# Mutating a minibinder against an Acinetobacter SgcJ/EcaC family oxidoreductase

Target, an SgcJ/EcaC family oxidoreductase from Acinetobacter: MAKATVPEQIPYLFQTAWNEHDIAGFASLFCKDASFVNRFGHYVKGIKEIVALHRPIHETIYRDSTLQNEIIELSPITDEVVIIHFWSRLTAGLAHPAGVHQVDTLILAVLCKQNGSWLIRALENVTLTNPRTGEAILRDN

Starting binder, 74 residues: MSLKQKFFKRAIKATKKTGESHRELVKYAKKNGLDEDESISALLMVMGQAIHDSLQVLLRKLRKLKEKEEKENS

The predicted pose of the binder on its target:
Amino acid sequence: MAKATVPEQIPYLFQTAWNEHDIAGFASLFCKDASFVNRFGHYVKGIKEIVALHRPIHETIYRDSTLQNEIIELSPITDEVVIIHFWSRLTAGLAHPAGVHQVDTLILAVLCKQNGSWLIRALENVTLTNPRTGEAILRDN
Amino acid sequence: MSLKQKFFKRAIKATKKTGESHRELVKYAKKNGLDEDESISALLMVMGQAIHDSLQVLLRKLRKLKEKEEKENS
């Protein structure tokens, strides 16, 4: 898996690892002690737990899924710490019992520079939701 | 409200209730320490995500059908 030399590469490396269903490559994007919160509110910490959160779904319901990411904003905090916000569209395939469908989320990630590479220190994923119904909605497409 | 409108309202309610059974299974697993087993934990997670997404897709379809019935019943 290629390493991020600039923080703007992280959303696309994340997308690539997901779309190739490359769990080892996906895990390599994270700091050793990174925290991860998925769109269901499941909180995990560390590479082992991040892999455990992702390997089963990539082997089953999301094995034919894809992500399409779009950067919203990159917010430098220090020379070595950046906050990035990006849109993420998950397209589930026929492996999912719900059939083909999309889920739009907004991702916040805190990125840290380590040994010349940018890694994810913390990630939080929020589903676009109608507050009245609790229904997941799609961004203006 | 027409009979079809009442049906769609009941269908939405029933669909929302289906998720309760999975939450009860998760609570049972936690109460008994079974969520520490990697196989059970992975199963519960895959089940939960599959159920959640399926209910969201079904609720969207049901709400569209209910809206269509409301417009045609004017």

The binder meets the target through its second helix, home to every position mutated below. Binder A42, M45 and V46 lie against P56 in a target helix. Further along, binder Q49 and H52 flank target loop residue F40, and binder D53 sits among target R39, Y62 and H96. Binder Q56, R60 and R63 reach the target loop around E135.

Every structure and binding outcome here is computed, and none has been measured. Each round mutates the template, meaning the best design so far, and is compared with it.

## Round 1: Q49L and D53S

Grafting Q49L and D53S onto the starting binder greatly loosens its predicted grip on the target, and no reliable complex emerges. Binder Q49 normally leans on target F40, while D53 forms a salt bridge with target R39 and hydrogen bonds with Y62 and H96. Serine is shorter and uncharged, making it the likelier culprit, but the two mutations cannot be separated here.

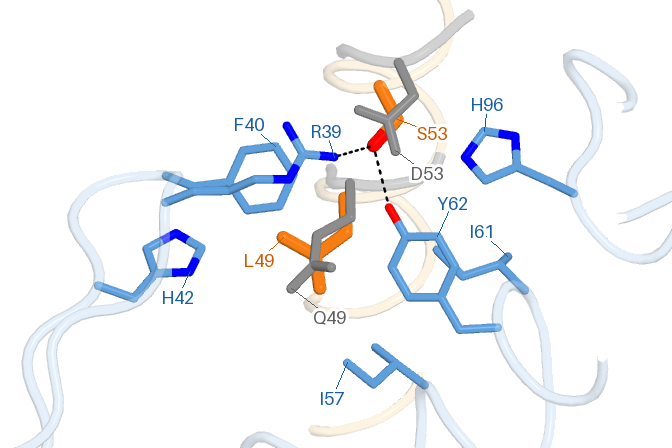
Q49L and D53S near target R39, F40, Y62 and H96, with old side chains in gray, new ones in orange and target residues in blue. In every panel, a dashed line is a polar contact in that particular model; the text goes by what most predictions agree on, which may be fewer bonds.

## Round 2: D53Y

All told, the D53Y variant is predicted to bind far more weakly, with no dependable placement on the target. Tyrosine can hydrogen bond, but it puts a bulky, neutral ring where a compact carboxylate pairs with target R39. Both size and lost charge may matter.

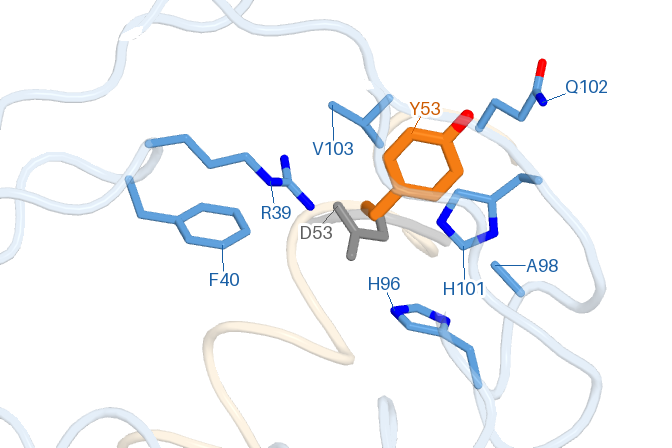
D53Y with target R39, F40, H96 and H101.

## Round 3: A50G

Introducing A50G into the binder raises its predicted affinity, and this variant becomes the template. Alanine rests against target I61 and P97, whereas glycine only grazes them and H96. Binder Q56 gains contact with target A136, and binder R60 reaches the backbone of target Q102 and the side of L138. Contacts from binder S54 to target A98 and binder R63 to target T133 lapse. Glycine usually destabilizes helices, so the gain may come from the helix settling differently without the methyl group.

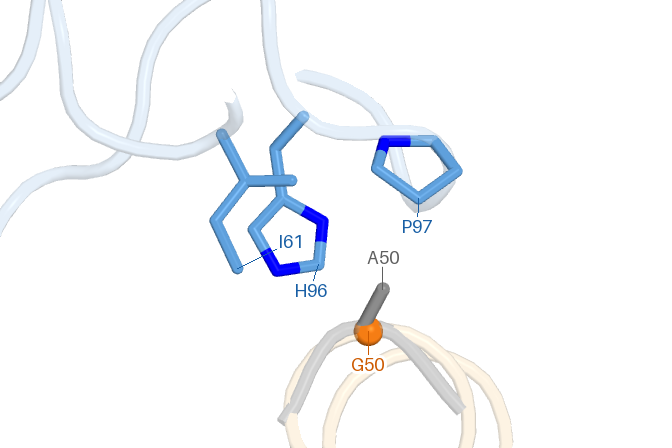
A50G beside target I61, H96 and P97.

## Round 4: A42E

Introduced into this binder, A42E is a large setback for predicted binding. Glutamate touches target P56 just as alanine does, but proline offers its charge no partner. Binder S54 gains contacts with target A98, while binder Q56, V57 and R60 lose theirs with target A136, A98 and Q102, respectively. The larger side chain may shift the whole helix.

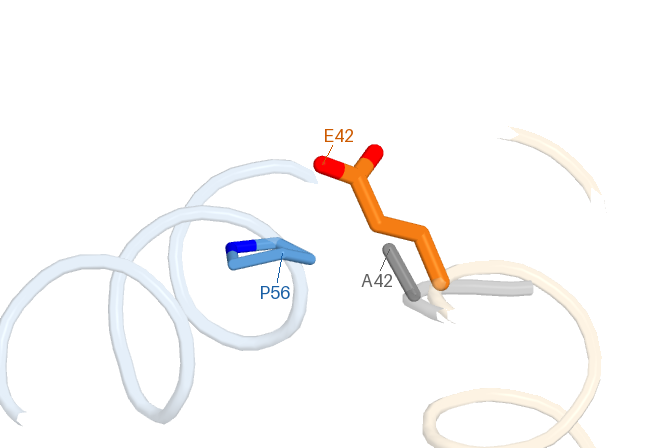
A42E beside target P56.

## Round 5: Q49Y

With Q49Y, the binder is expected to bind the target less readily. Tyrosine keeps glutamine's contact with target F40, adds I57, I61 and Y62, and hydrogen bonds to target N38. These richer contacts do not explain the decline, though a rigid ring may be awkward to accommodate here.

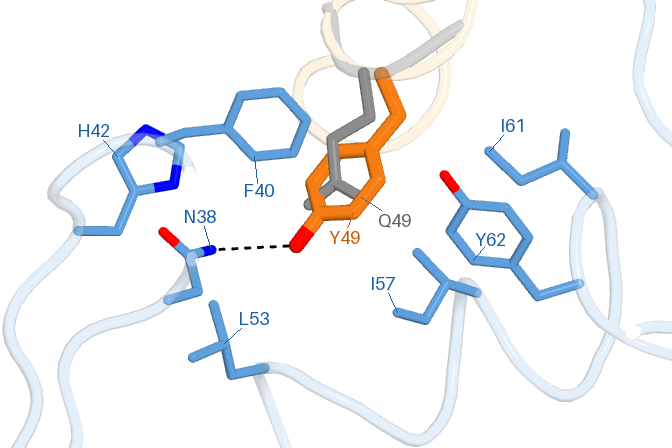
Q49Y among target N38, F40, I57, I61 and Y62.

## Round 6: H52Q and R63E

Grafting H52Q and R63E onto the template sharply loosens its modelled grip, leaving the binder's position uncertain. Binder H52 gives up the ring that lies against target F40. Binder R63, the salt-bridge partner of target E135, becomes an acid that could repel it. Either change might account for the loss.

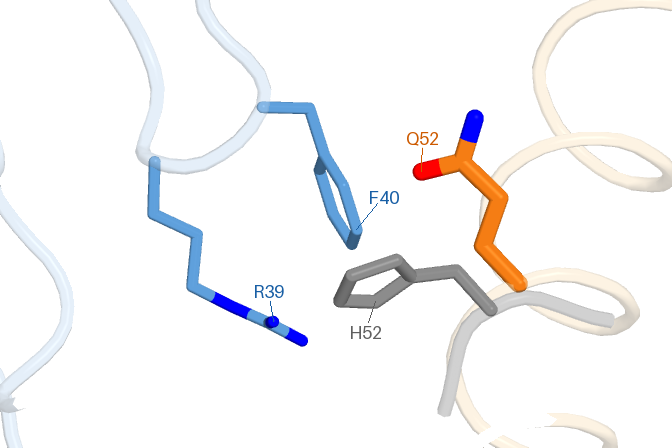
H52Q near target R39 and F40.

## Round 7: Q56K

All told, the Q56K variant binds much more weakly in the prediction, which finds no trustworthy docking arrangement. Binder Q56 nestles against target A136 and hydrogen bonds to its backbone. A neutral amide can both donate and accept hydrogen bonds; lysine only donates, and its charge may be unwelcome here.

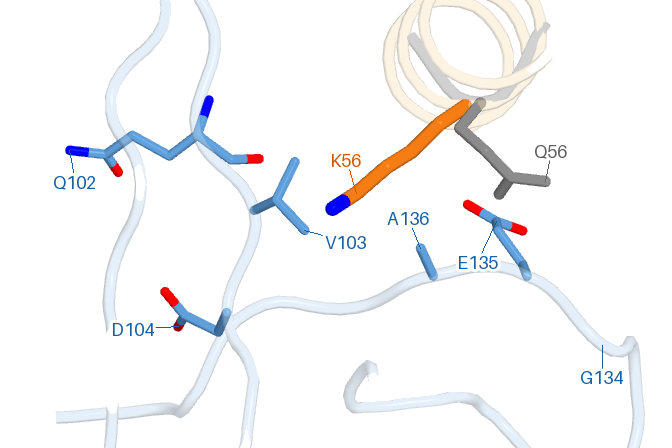
Q56K, laid onto the earlier design's pose, near target Q102, G134, E135 and A136.

## Round 8: L59K

Introducing L59K keeps the binder's predicted affinity about where it is. Leucine only skims target E135, and lysine makes fuller contact without forming a salt bridge. This looks like a tolerant position at the interface's edge. The template remains the A50G design.

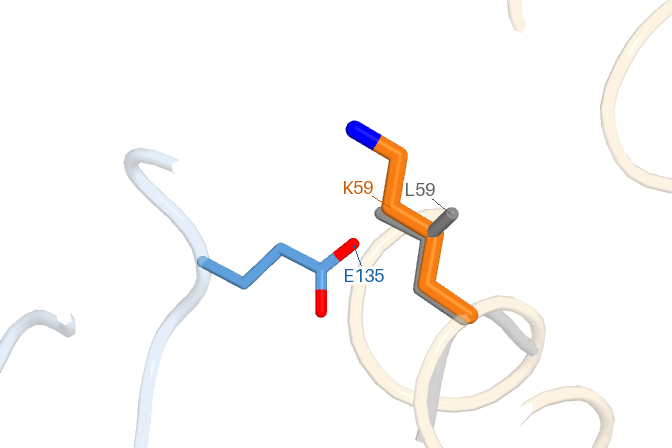
L59K beside target E135.

## Round 9: Q49M and G50A

Introduced together, Q49M and G50A are an improvement for predicted binding, and the pair is carried forward. Methionine keeps the contact with target F40 and extends to I57, while the restored alanine rests on target P97. Since G50A undoes round 3, the new template differs from the start only by Q49M. A flexible, nonpolar chain plausibly suits this hydrophobic patch better than glutamine's amide or tyrosine's ring.

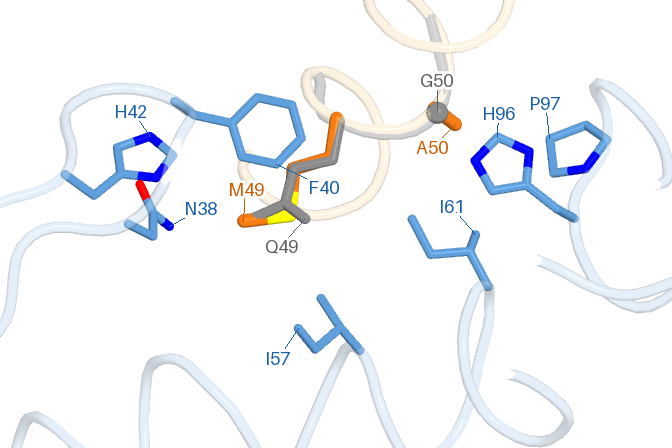
Q49M and G50A near target F40, I57, I61 and P97.

## Round 10: V57T

Carrying V57T, the binder is predicted to bind less readily. Valine sits against target A98 and H101, but threonine only brushes them. The two residues are similar in shape, so trading a methyl for a hydroxyl probably costs useful nonpolar contact.

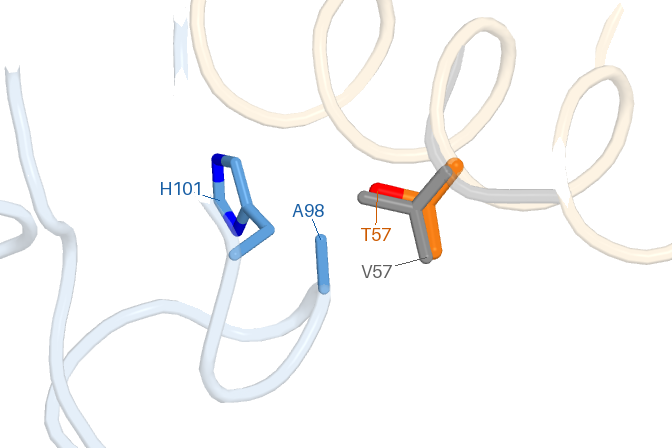
V57T beside target A98 and H101.

## Round 11: D53V

Grafting D53V onto the template greatly loosens its computed grip. Valine touches target F40, H96 and H101, but the salt bridge to R39 and the hydrogen bonds to Y62 and H96 vanish. Binder V46 also loses target I61, and binder Q56 loses target A136. Nonpolar contact evidently cannot stand in for the aspartate's polar network.

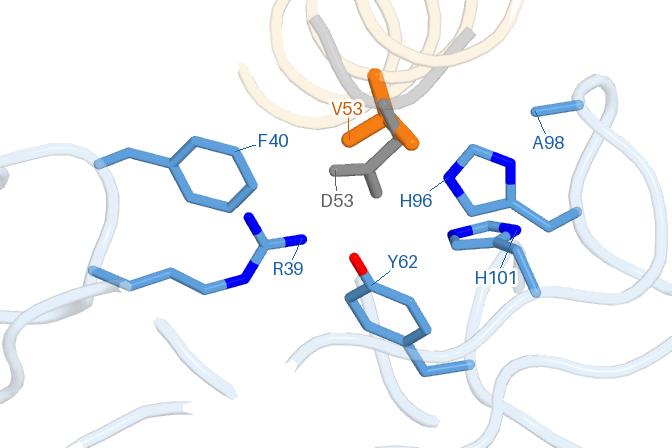
D53V among target R39, F40, Y62, H96 and H101.

## Round 12: Q56R and R60K

All told, the Q56R and R60K variant is expected to bind far more weakly. Arginine at 56 still touches target A136 but loses the backbone hydrogen bond and brings positive charge close to target R39. Binder R60 bonds to the backbones of target Q102 and A136 and lies along L138, whereas lysine merely grazes target E135. Binder D53 also loses target H96 and binder V57 loses target A98, despite new contacts from binder A50 and S54. Both mutations plausibly contribute.

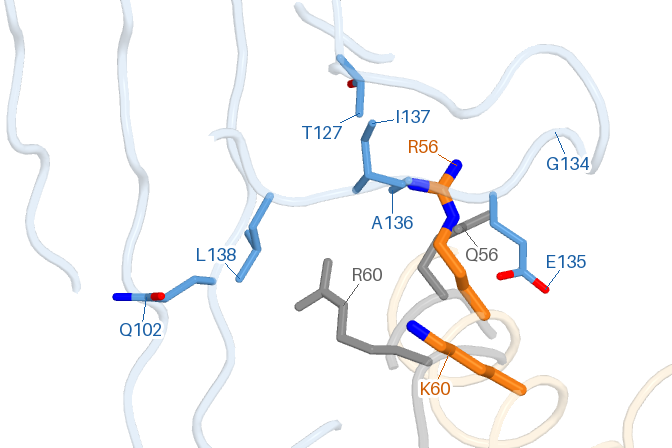
Q56R and R60K near target Q102, E135, A136 and L138.

## Round 13: V46N and R63W

Introducing V46N and R63W steeply lowers predicted affinity, and the complex can no longer be modelled with confidence. Asparagine puts a polar amide where valine meets target P56 and I61, and tryptophan cannot reproduce arginine's salt bridge with target E135. Their separate costs are unknown.

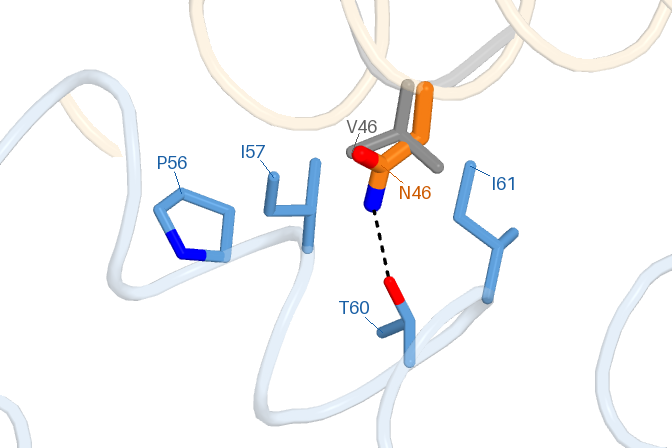
V46N near target P56, I57, T60 and I61.

## Round 14: A42M and R60T

Introduced into this binder, A42M and R60T are a major setback for predicted binding. Methionine, like alanine, touches only target P56. Threonine hydrogen bonds to target E135 but gives up arginine's contacts with target Q102, A136 and L138. Lost reach at 60 is a plausible cause, although round 4 suggests that extra bulk at 42 could also hurt.

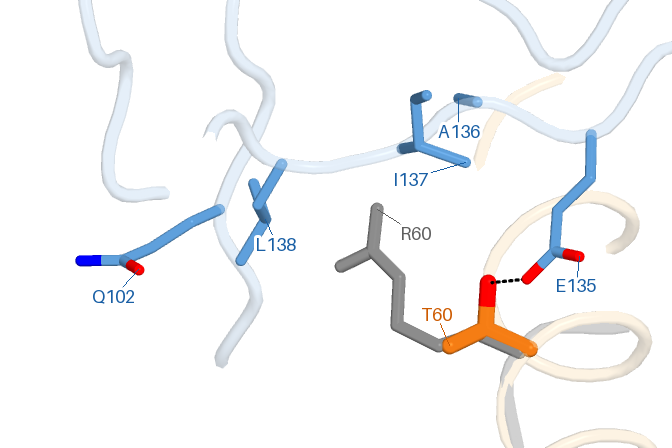
R60T near target Q102, E135, A136 and L138.

## Round 15: V46A

With V46A, the modelled binder binds much less readily. Valine fits against target P56 and I61, while alanine makes only glancing contact with target T60 and I61. Removing two methyl groups probably leaves this hydrophobic spot underfilled.

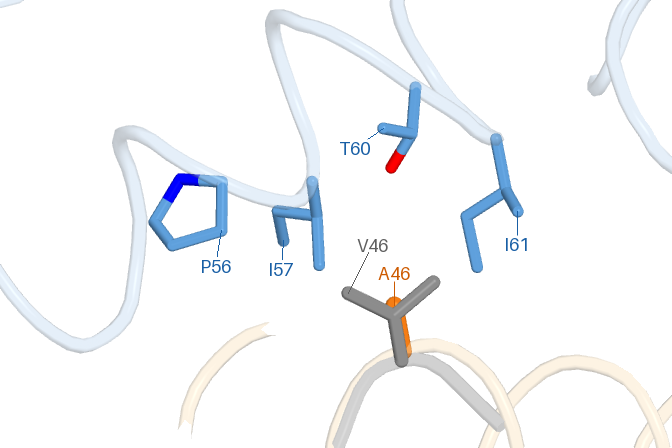
V46A near target P56, T60 and I61.

## Round 16: S54G and V57I

Grafting S54G and V57I onto the template loosens its predicted grip considerably. Position 54 stays in faint contact with target A98, while isoleucine at 57 keeps target H101 but loses A98. Binder Q56 loses some contact with target A136, and binder R60 trades target Q102 and L138 for E135. Glycine's flexibility or isoleucine's extra bulk could each disturb this end of the helix.

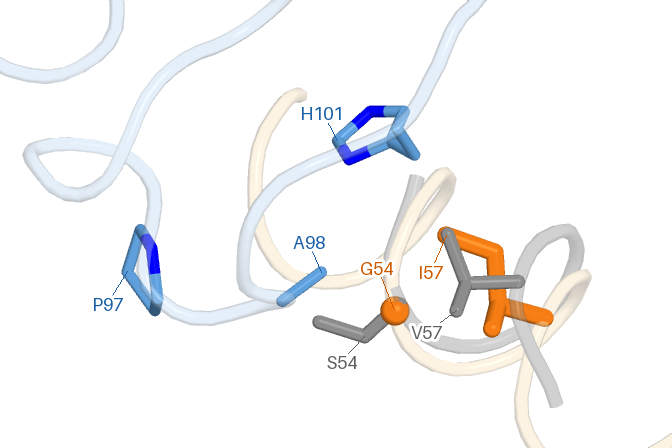
S54G and V57I near target P97, A98 and H101.

## Round 17: E38L and M49R

All told, the E38L and M49R variant is computed to bind far more weakly, with no credible bound arrangement. Binder E38 has only marginal contact with target K48, whereas binder M49 lies against target F40 and I57. Placing a charge in that hydrophobic patch is the more likely problem, though neither mutation is tested alone.

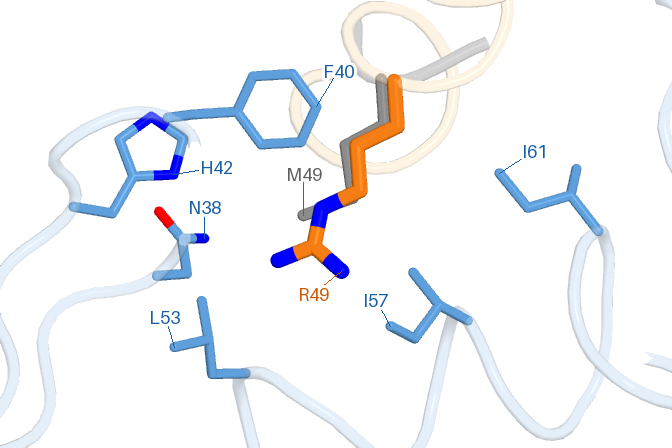
M49R near target N38, F40, L53, I57 and I61.

## Round 18: D53Q

Introducing D53Q drastically lowers predicted affinity, and no convincing complex results. Glutamine can still hydrogen bond, but it is longer than aspartate and has no charge to pair with target R39. Polarity alone seems insufficient for the site bounded by target R39, Y62 and H96.

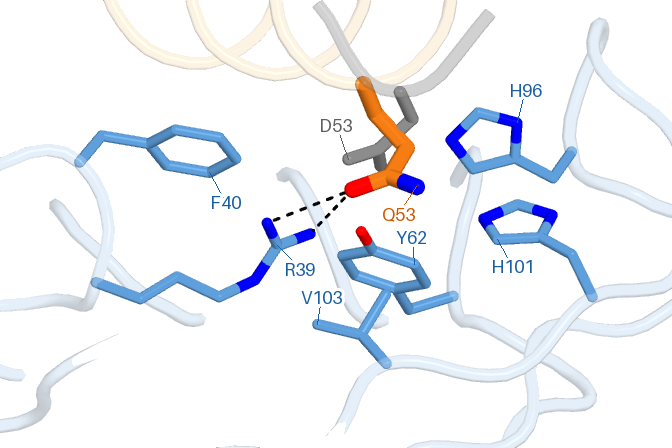
D53Q among target R39, F40, Y62 and H96.

## The final design and what the target wants

The best design is the template from round 9: MSLKQKFFKRAIKATKKTGESHRELVKYAKKNGLDEDESISALLMVMGMAIHDSLQVLLRKLRKLKEKEEKENS

Its only net mutation is Q49M. It is predicted to bind far better than the starting binder, and its interface is modelled with confidence.

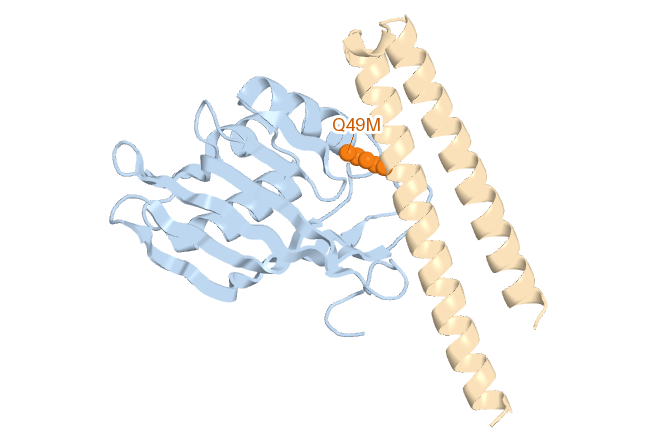
The final complex, with the target in pale blue, the binder in pale orange and the changed side chain, M49, as orange spheres.

The predictions favor a helix with a polar anchor and closely fitted nonpolar contacts. The anchor is binder D53, bonded to target R39, Y62 and H96; every replacement tried removes its charge and fares far worse. On the nonpolar side, they favor methionine at binder position 49 against target F40 and I57, valine at 46 against target P56 and I61, and valine at 57 against target A98 and H101. Small residues suit binder positions 42 and 50.

Toward the end of the helix, the predictions favor neutral binder Q56 and long-reaching R60, both hydrogen bonded to target backbone. Binder H52 against target F40 and binder R63 paired with target E135 also look worth keeping, although they, like R60, are changed only alongside other mutations. Binder position 59 tolerates lysine.

The changes to avoid are neutralizing binder position 53, adding positive charge at 56, putting glutamate at 42, shrinking 46 and making 57 polar. Tyrosine at 49 is also disfavored, showing that more contacts need not mean stronger predicted binding.